# A nanobody against a carbon storage regulator

A phenylalanine sits on a strand near one end of our target, followed immediately by a run of acidic residues. That puts an oily ring right beside a patch of negative charge. The protein is the carbon storage regulator from Thalassoglobus, possibly just one domain of it.

Here is the target: MEEAHISEPPFVFSMLILTRVVGQSMLIEDVHLRLEYADDRSIIFSLEKLSGGRETKVRIQRHQIVDVCYNVKLQLISVEGQSAKLGLEHPPSVSIQRFEDESPQN

And here is our starting nanobody: QVQLQESGGGLVQPGGSLRLSCAASGSISSIANSGWYRQAPGKQREPVAISLASGSTTYAEPVKGRFTISRDNAQNKVYLQMNSLKPEDTAVYYCWLYNRRDSEPSWGQGTQVTVSS

Predicted starting complex, target first:
Amino acid sequence: MEEAHISEPPFVFSMLILTRVVGQSMLIEDVHLRLEYADDRSIIFSLEKLSGGRETKVRIQRHQIVDVCYNVKLQLISVEGQSAKLGLEHPPSVSIQRFEDESPQN
Amino acid sequence: QVQLQESGGGLVQPGGSLRLSCAASGSISSIANSGWYRQAPGKQREPVAISLASGSTTYAEPVKGRFTISRDNAQNKVYLQMNSLKPEDTAVYYCWLYNRRDSEPSWGQGTQVTVSS
Repeated sequence: MEEAHISEPPFVFSMLILTRVVGQSMLIEDVHLRLEYADDRSIIFSLEKLSGGRETKVRIQRHQIVDVCYNVKLQLISVEGQSAKLGLEHPPSVSIQRFEDESPQN
Repeated sequence: QVQLQESGGGLVQPGGSLRLSCAASGSISSIANSGWYRQAPGKQREPVAISLASGSTTYAEPVKGRFTISRDNAQNKVYLQMNSLKPEDTAVYYCWLYNRRDSEPSWGQGTQVTVSS
């Protein structure tokens, strides 16, 4: 009996749960996302592609799932003060890393 | 073509400091975003610090508070000041930058940083 060797790997997403405080950021491949605002209903991220695109702002409300880039889906899980707990569903090949921003001045 | 050359790496004891420099030459008009990444033996490369064209800087969590990225746009140079160095900072450090009109970054060849007693 001969087995067929034609297969596509199962489509797999990874889930990352991370917490960001307002002013903290993440890098999704070459896209910089900074948490600008958080309250118990919504958060706002600013997004900038490192290749020099425009900075854009995205509001994410409770119960909303937003495609941000590279098939990464971002959702707000909870907010406590200025701290937002986030869920990111992403392809395993997509890098997501924690960053902290500083302004050029005090 | 833009070429990047890192310098300033070396051997240093824990707690010490190093300053890396990255000089851009060739057909460069201006530096947009730029940064540093590092790769230790047997590990995946990781981003370290980014100087955004806006003037903001951002740092990977393991280096926040110890490393400072800066730039000199007039001389097309990018710097990484590394203070309070730890053995886990041992890696080859690579600079990268986007020339304003380019959609792909330019990369340096790397400079070795070794932190050991």

All the structures and binding effects we discuss are model predictions, and experiments might tell a different story. Numbering runs sequentially along each chain, without an antibody scheme.

The phenylalanine is target F99, and the binder surrounds it with P47, I50, T58 and A60. Binder T57 and Y59, in CDR2, make backbone hydrogen bonds with target E102 and E100. Nearby, binder N33, W96 and Y98 gather around target L50, in a loop. At each step, a script mutates the best design so far, the current lead, and we compare the two.

## Step 1: G55A/W96E

We begin with G55A/W96E, which is predicted to be strongly deleterious. In the starting design, binder G55 only grazes target P104, while W96 rests against target L50. The mutant cannot be placed reliably. Putting a charge beside a leucine is a plausible cause, though alanine could also restrict a loop that needs glycine's flexibility.

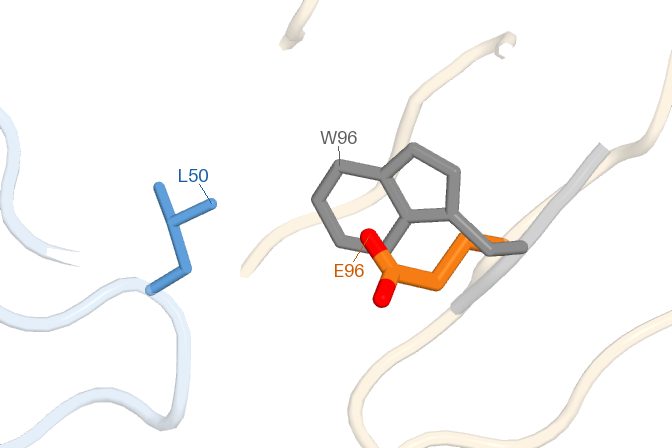
W96E beside target L50, with the old side chain in gray, the new one in orange and target residues in blue. Each close-up shows one of several predicted models, with close polar atoms joined by dashes; the description keeps to bonds found in a majority of the models.

## Step 2: Y59F/S103H

Y59F/S103H gives a large predicted loss. Binder Y59 bonds to target E100 through its backbone and leans on E102, and binder S103, in CDR3, brushes target S51. One mutation removes a hydroxyl and the other adds a ring. No dependable complex emerges, and these contacts don't tell us why.

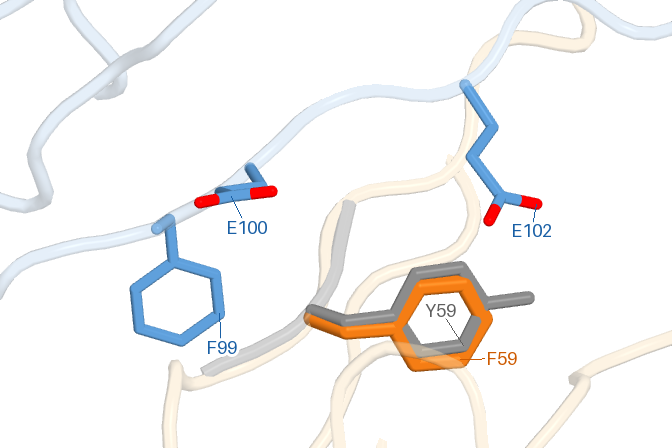
Y59F, overlaid on the earlier design's pose, with target F99, E100 and E102.

## Step 3: T58L/Y59K

Next, T58L/Y59K is predicted to be harmful. Binder T58 hydrogen-bonds to target S25, D101 and the backbone of E100. Leucine loses those bonds, although it still touches F99 and D101 and reaches H32. Binder K59 keeps the backbone pairing and adds a salt bridge to target E102. My inference is that the bridge cannot repay the loss of threonine's hydroxyl.

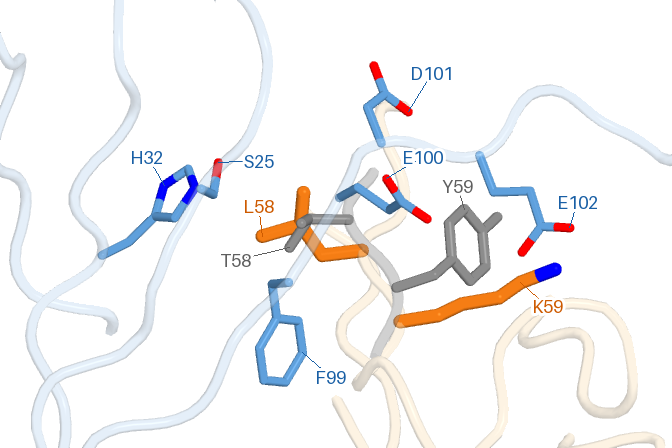
T58L/Y59K among target S25, H32, F99, E100, D101 and E102.

## Step 4: T57R/Y59F

T57R/Y59F is predicted to be beneficial. Binder R57 keeps threonine's backbone bond to target E102, and its long, positive side chain now forms a salt bridge with that glutamate and lies against Q105. Binder F59 makes the same contacts as the tyrosine. The arginine is the tempting explanation, but the mutations arrive together. We carry both into the current lead.

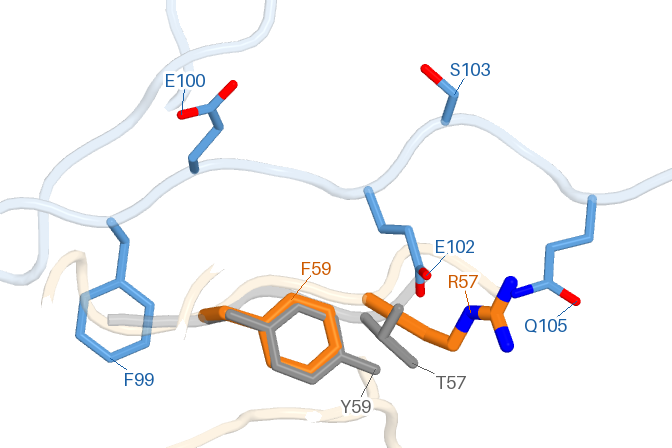
T57R/Y59F alongside target F99, E100, E102 and Q105.

## Step 5: S56E/R57Q

With S56E/R57Q we get a steep predicted loss, and the binder's position becomes uncertain. Binder S56 has no lasting contact in the lead, whereas R57 pairs with target E102. Glutamine cannot make that salt bridge, and glutamate brings negative charge toward an already acidic surface. Either could contribute.

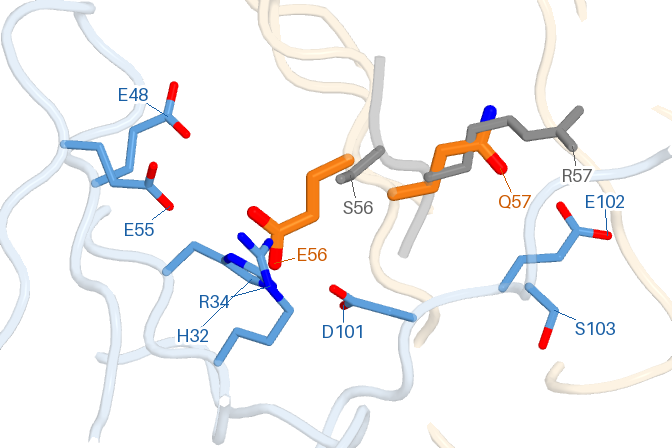
S56E/R57Q, superimposed on the earlier design's pose, near target R34, E48 and E102.

## Step 6: I50L/T58V

I50L/T58V is predicted to be deleterious. At binder position 50, leucine touches the same target residues as isoleucine: L27, L50 and F99. Binder V58 sits against target F99 and E100, but threonine's hydrogen bonds are gone. Binder Y98 also slips away from target L50. Since valine is shaped much like threonine, I again suspect the missing hydroxyl, though the leucine may share the cost.

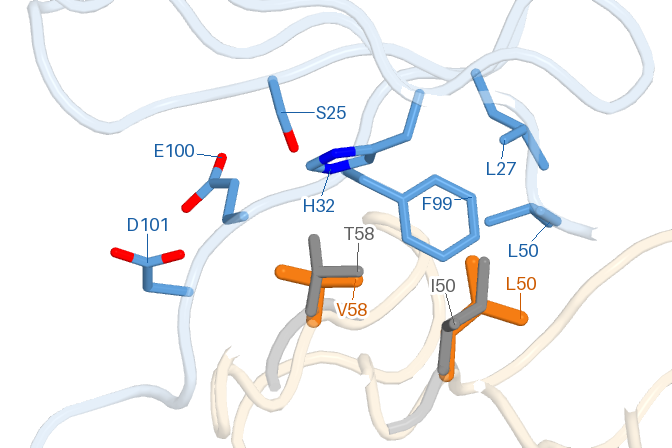
I50L/T58V with target S25, L27, L50, F99 and D101.

## Step 7: I50Q/Y98M

The pair I50Q/Y98M is predicted to be very harmful, leaving no trustworthy arrangement to inspect. In the lead, binder I50 nestles among target L27, L50 and F99, and binder Y98 covers target L50 and S51. A polar amide probably suits that oily cluster poorly, and methionine gives up a flat ring.

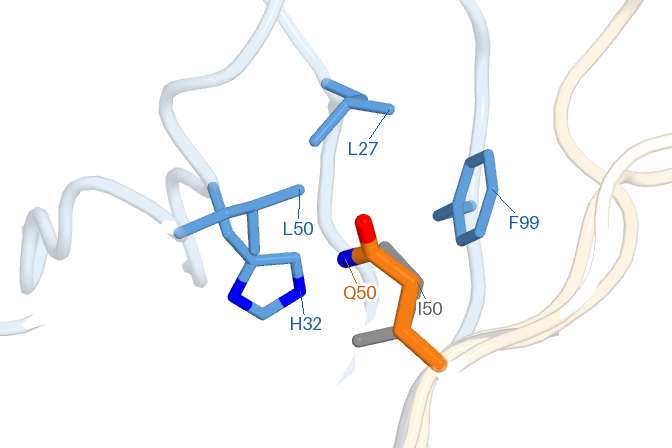
I50Q, placed on the earlier design's pose, among target L27, H32, L50 and F99.

## Step 8: T58D/F59S

T58D/F59S brings a major predicted loss, with no settled binding mode. Aspartate would put a negative charge where binder T58 hydrogen-bonds to target D101, itself negative. Serine removes the ring that binder F59 lays against target E102. Repulsion and lost packing are both reasonable readings.

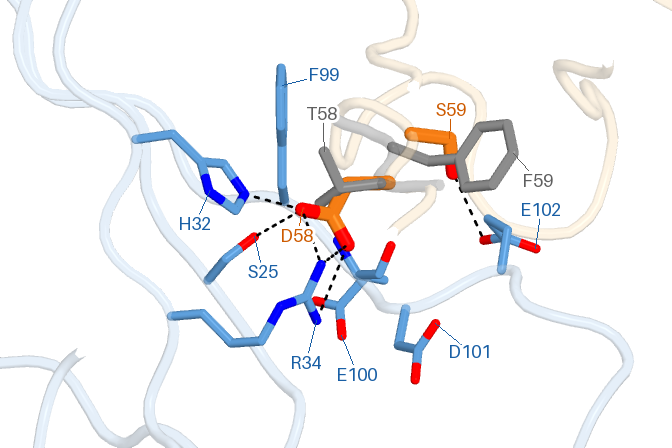
T58D/F59S near target S25, F99, E100, D101 and E102.

## Step 9: T58K/F59T

T58K/F59T is predicted to be severely deleterious, and the docking is unresolved. Lysine complements target D101 in charge, but it may be too long for the spot that binder T58 fills between target S25, F99 and D101. Binder position 59 also loses its ring beside target E102, so we cannot separate the effects.

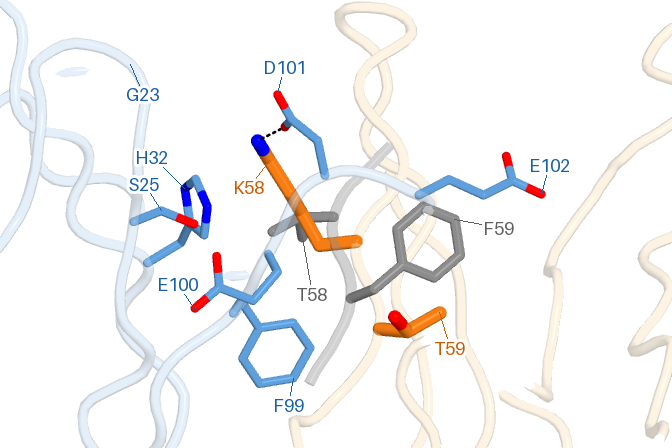
T58K/F59T beside target S25, F99, D101 and E102.

## Step 10: N33Q/F59L

For N33Q/F59L, the predicted loss is large. In the current lead, binder N33, in CDR1, hydrogen-bonds to target E48 and the backbone of L50. Glutamine lengthens that side chain by a carbon, while leucine replaces the ring next to target E102. The mutant has no reliable placement, and the old contacts don't single out a cause.

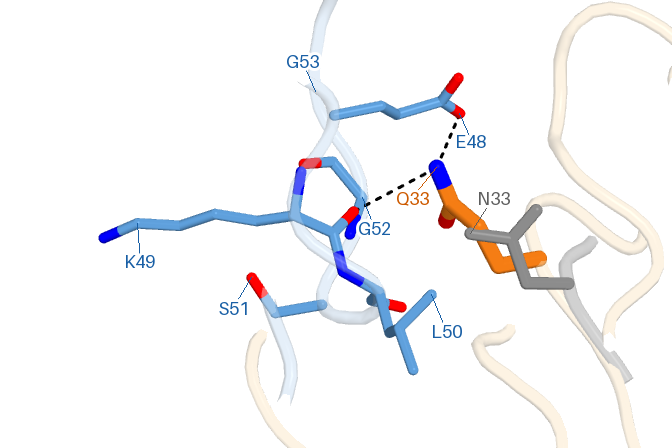
N33Q beside the target stretch from E48 to G53.

## Step 11: I50V/L52N

I50V/L52N is predicted to be highly harmful, and no convincing complex forms. Valine shortens binder I50 where it meets target L27, L50 and F99. Asparagine makes binder position 52 polar, where leucine skims target H32, E48 and L50. Together they may leave too little hydrophobic surface in the middle of the interface.

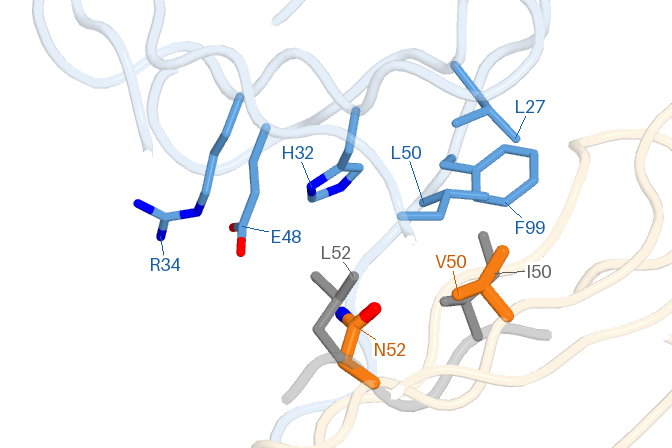
I50V/L52N with target L27, H32, E48, L50 and F99.

## Step 12: N33G/R57W

N33G/R57W produces a heavy predicted loss. Glycine removes the binder amide that bonds to target E48 and L50, and tryptophan removes the charge that pairs with target E102. The binder can no longer be positioned with confidence, perhaps because it loses a polar anchor at each side of the site.

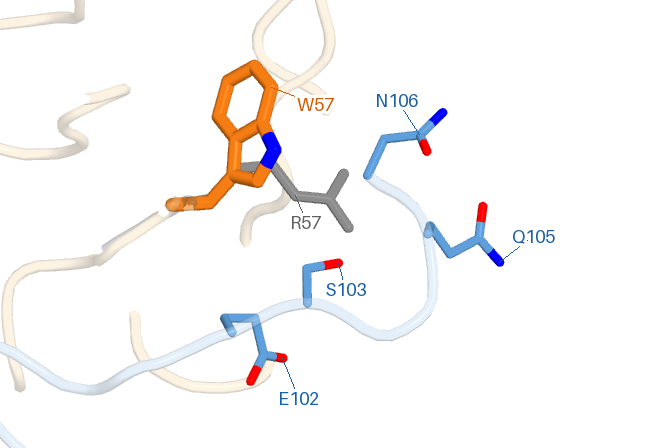
R57W near target E102, S103, Q105 and N106.

## Step 13: T58S/Y98F

Now T58S/Y98F, which is predicted to be deleterious. Binder F98 still touches target L50 and S51. Binder S58 keeps hydrogen bonds to target S25 and D101 and adds H32, but loses both the contact with F99 and the bond to the E100 backbone. This suggests that threonine's methyl matters as well as its hydroxyl, although Y98F could contribute.

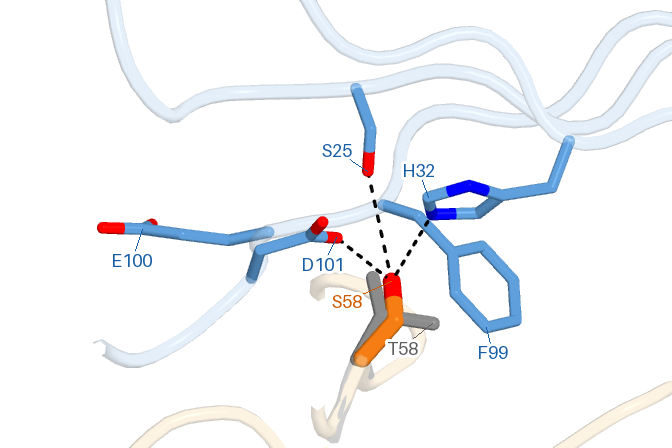
T58S among target S25, H32, F99, E100 and D101.

## Step 14: N33Q/S56R

N33Q/S56R gives a predicted gain. Binder Q33 keeps the bond to target E48, and its backbone partners on the target shift from L50 to K49 and G52. Binder R56 reaches the target where serine had no stable contact, forming a salt bridge with E36 and lying against R34 despite their like charges. Binder L52 also settles against target E48, and binder A53 bonds to it through its backbone.

Both mutations join the current lead. Notice that N33Q also appears in step 10, so its effect has to be read together with its partner's.

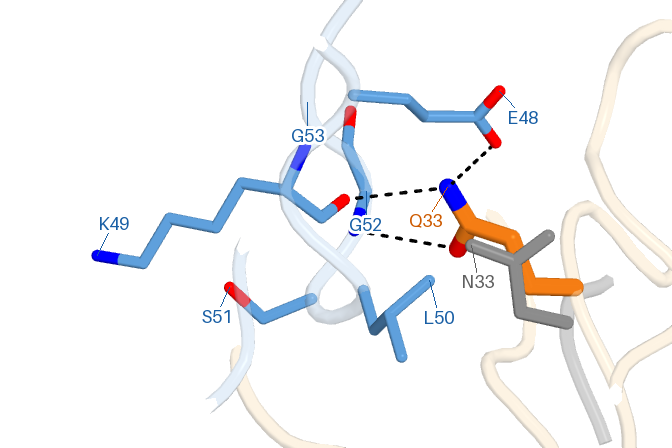
N33Q with target E48, K49, L50 and G52.

## Step 15: Q33G/Y98L

Q33G/Y98L is predicted to be harmful. Glycine at binder position 33 makes no lasting contact, giving up the bonds to target E48, K49 and G52. Binder Y98 covers target S51 and G52 in this lead, but leucine reaches only S51. Binder S54 picks up hydrogen bonds to target E48, apparently too little to make up for the thinner coverage of the loop.

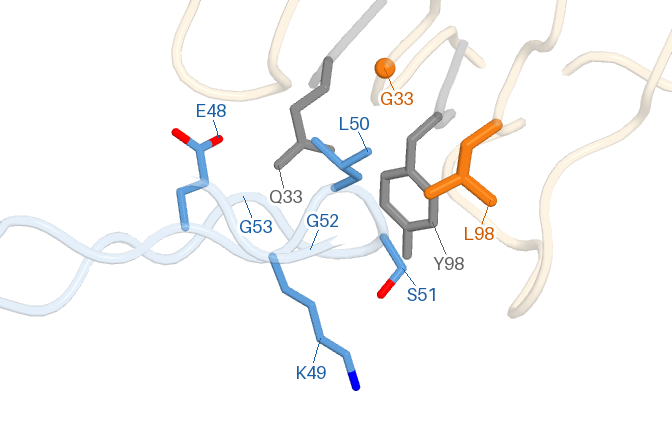
Q33G/Y98L along target residues E48 to G53.

## Step 16: F59N/Y98R

F59N/Y98R is predicted to be neutral. Binder N59 preserves the backbone pairing with target E100 and adds a hydrogen bond to E102, while binder R98 covers target S51 and G52 as tyrosine does. Meanwhile, binder Q33 loses its bonds to the target backbone, and binder T58 loses its bond to target D101. The changes may offset each other, and neither ring seems indispensable here. We keep the current lead.

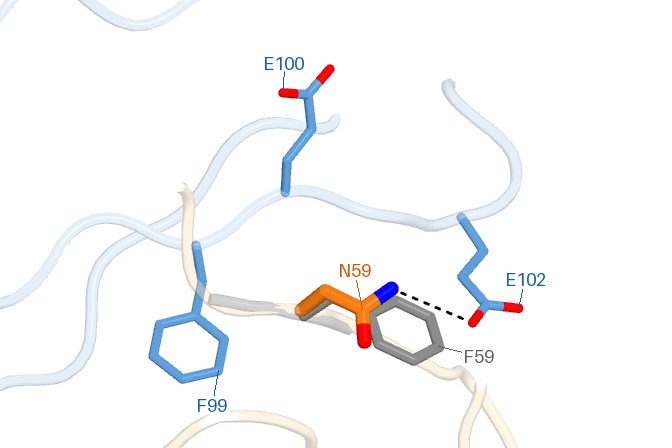
F59N next to target F99, E100 and E102.

## Step 17: R56S/F59Y

R56S/F59Y is predicted to be strongly deleterious, with no secure placement of the binder. Serine at binder position 56 cannot bridge to target E36, and tyrosine adds a hydroxyl beside target E102. Both are starting residues, so the size of the drop is hard to explain from contacts. They may simply work poorly alongside binder Q33 and R57.

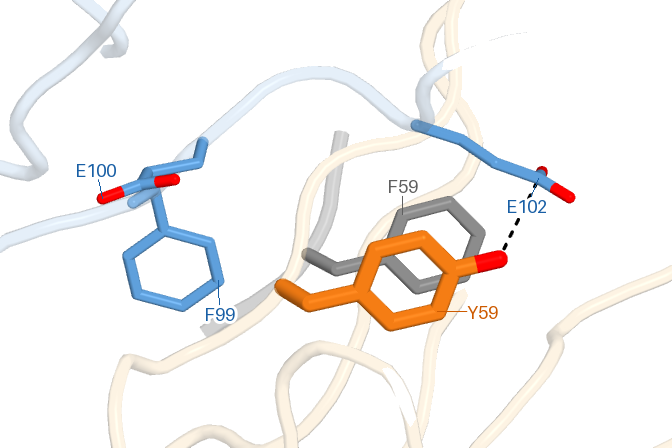
F59Y with target F99, E100 and E102.

## The resulting design

The best design overall is the lead from step 14, carrying N33Q/S56R/T57R/Y59F. It shows a large predicted gain over the start, and its interface is modelled with confidence.

Its sequence is: QVQLQESGGGLVQPGGSLRLSCAASGSISSIAQSGWYRQAPGKQREPVAISLASGRRTFAEPVKGRFTISRDNAQNKVYLQMNSLKPEDTAVYYCWLYNRRDSEPSWGQGTQVTVSS

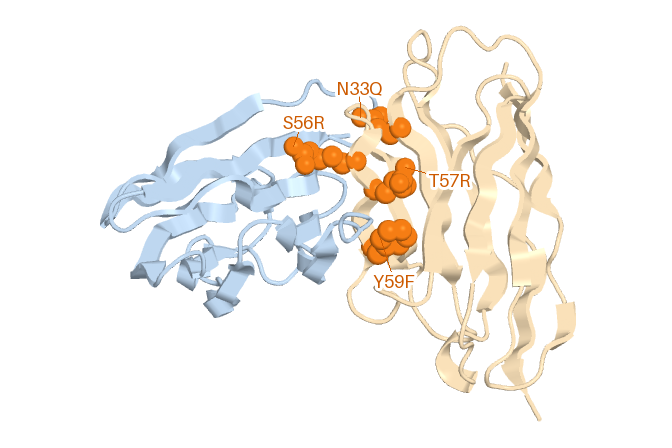
The whole final complex, with the target in pale blue, the binder in pale orange and side chains that differ from the start as orange spheres.

## What this target wants

Every step changes a pair of residues, so the preferences at single positions are inferences. At the center, the predictions favor hydrophobic cover for target L27, L50 and F99, supplied by binder P47, I50, A60 and W96. Beside it they favor threonine at binder position 58, which combines contact with target F99 and hydrogen bonds to S25, D101 and E100. Every variant replacing binder I50 or T58 is a predicted loss.

Along the acidic stretch, they favor backbone pairing from binder positions 57 and 59 to target E102 and E100. At the edges they favor complementary charges: binder R56 with target E36, binder R57 with target E102, and binder E61 with target R20. Binder position 33 suits an amide that reaches target E48 and the neighboring backbone. Phenylalanine at binder 59 and tyrosine at binder 98 serve well, though asparagine and arginine together are predicted to be harmless there.

Finally, the predictions argue against polar or charged side chains in the hydrophobic center, glycine at binder position 33, and extra negative charge facing the target's acids.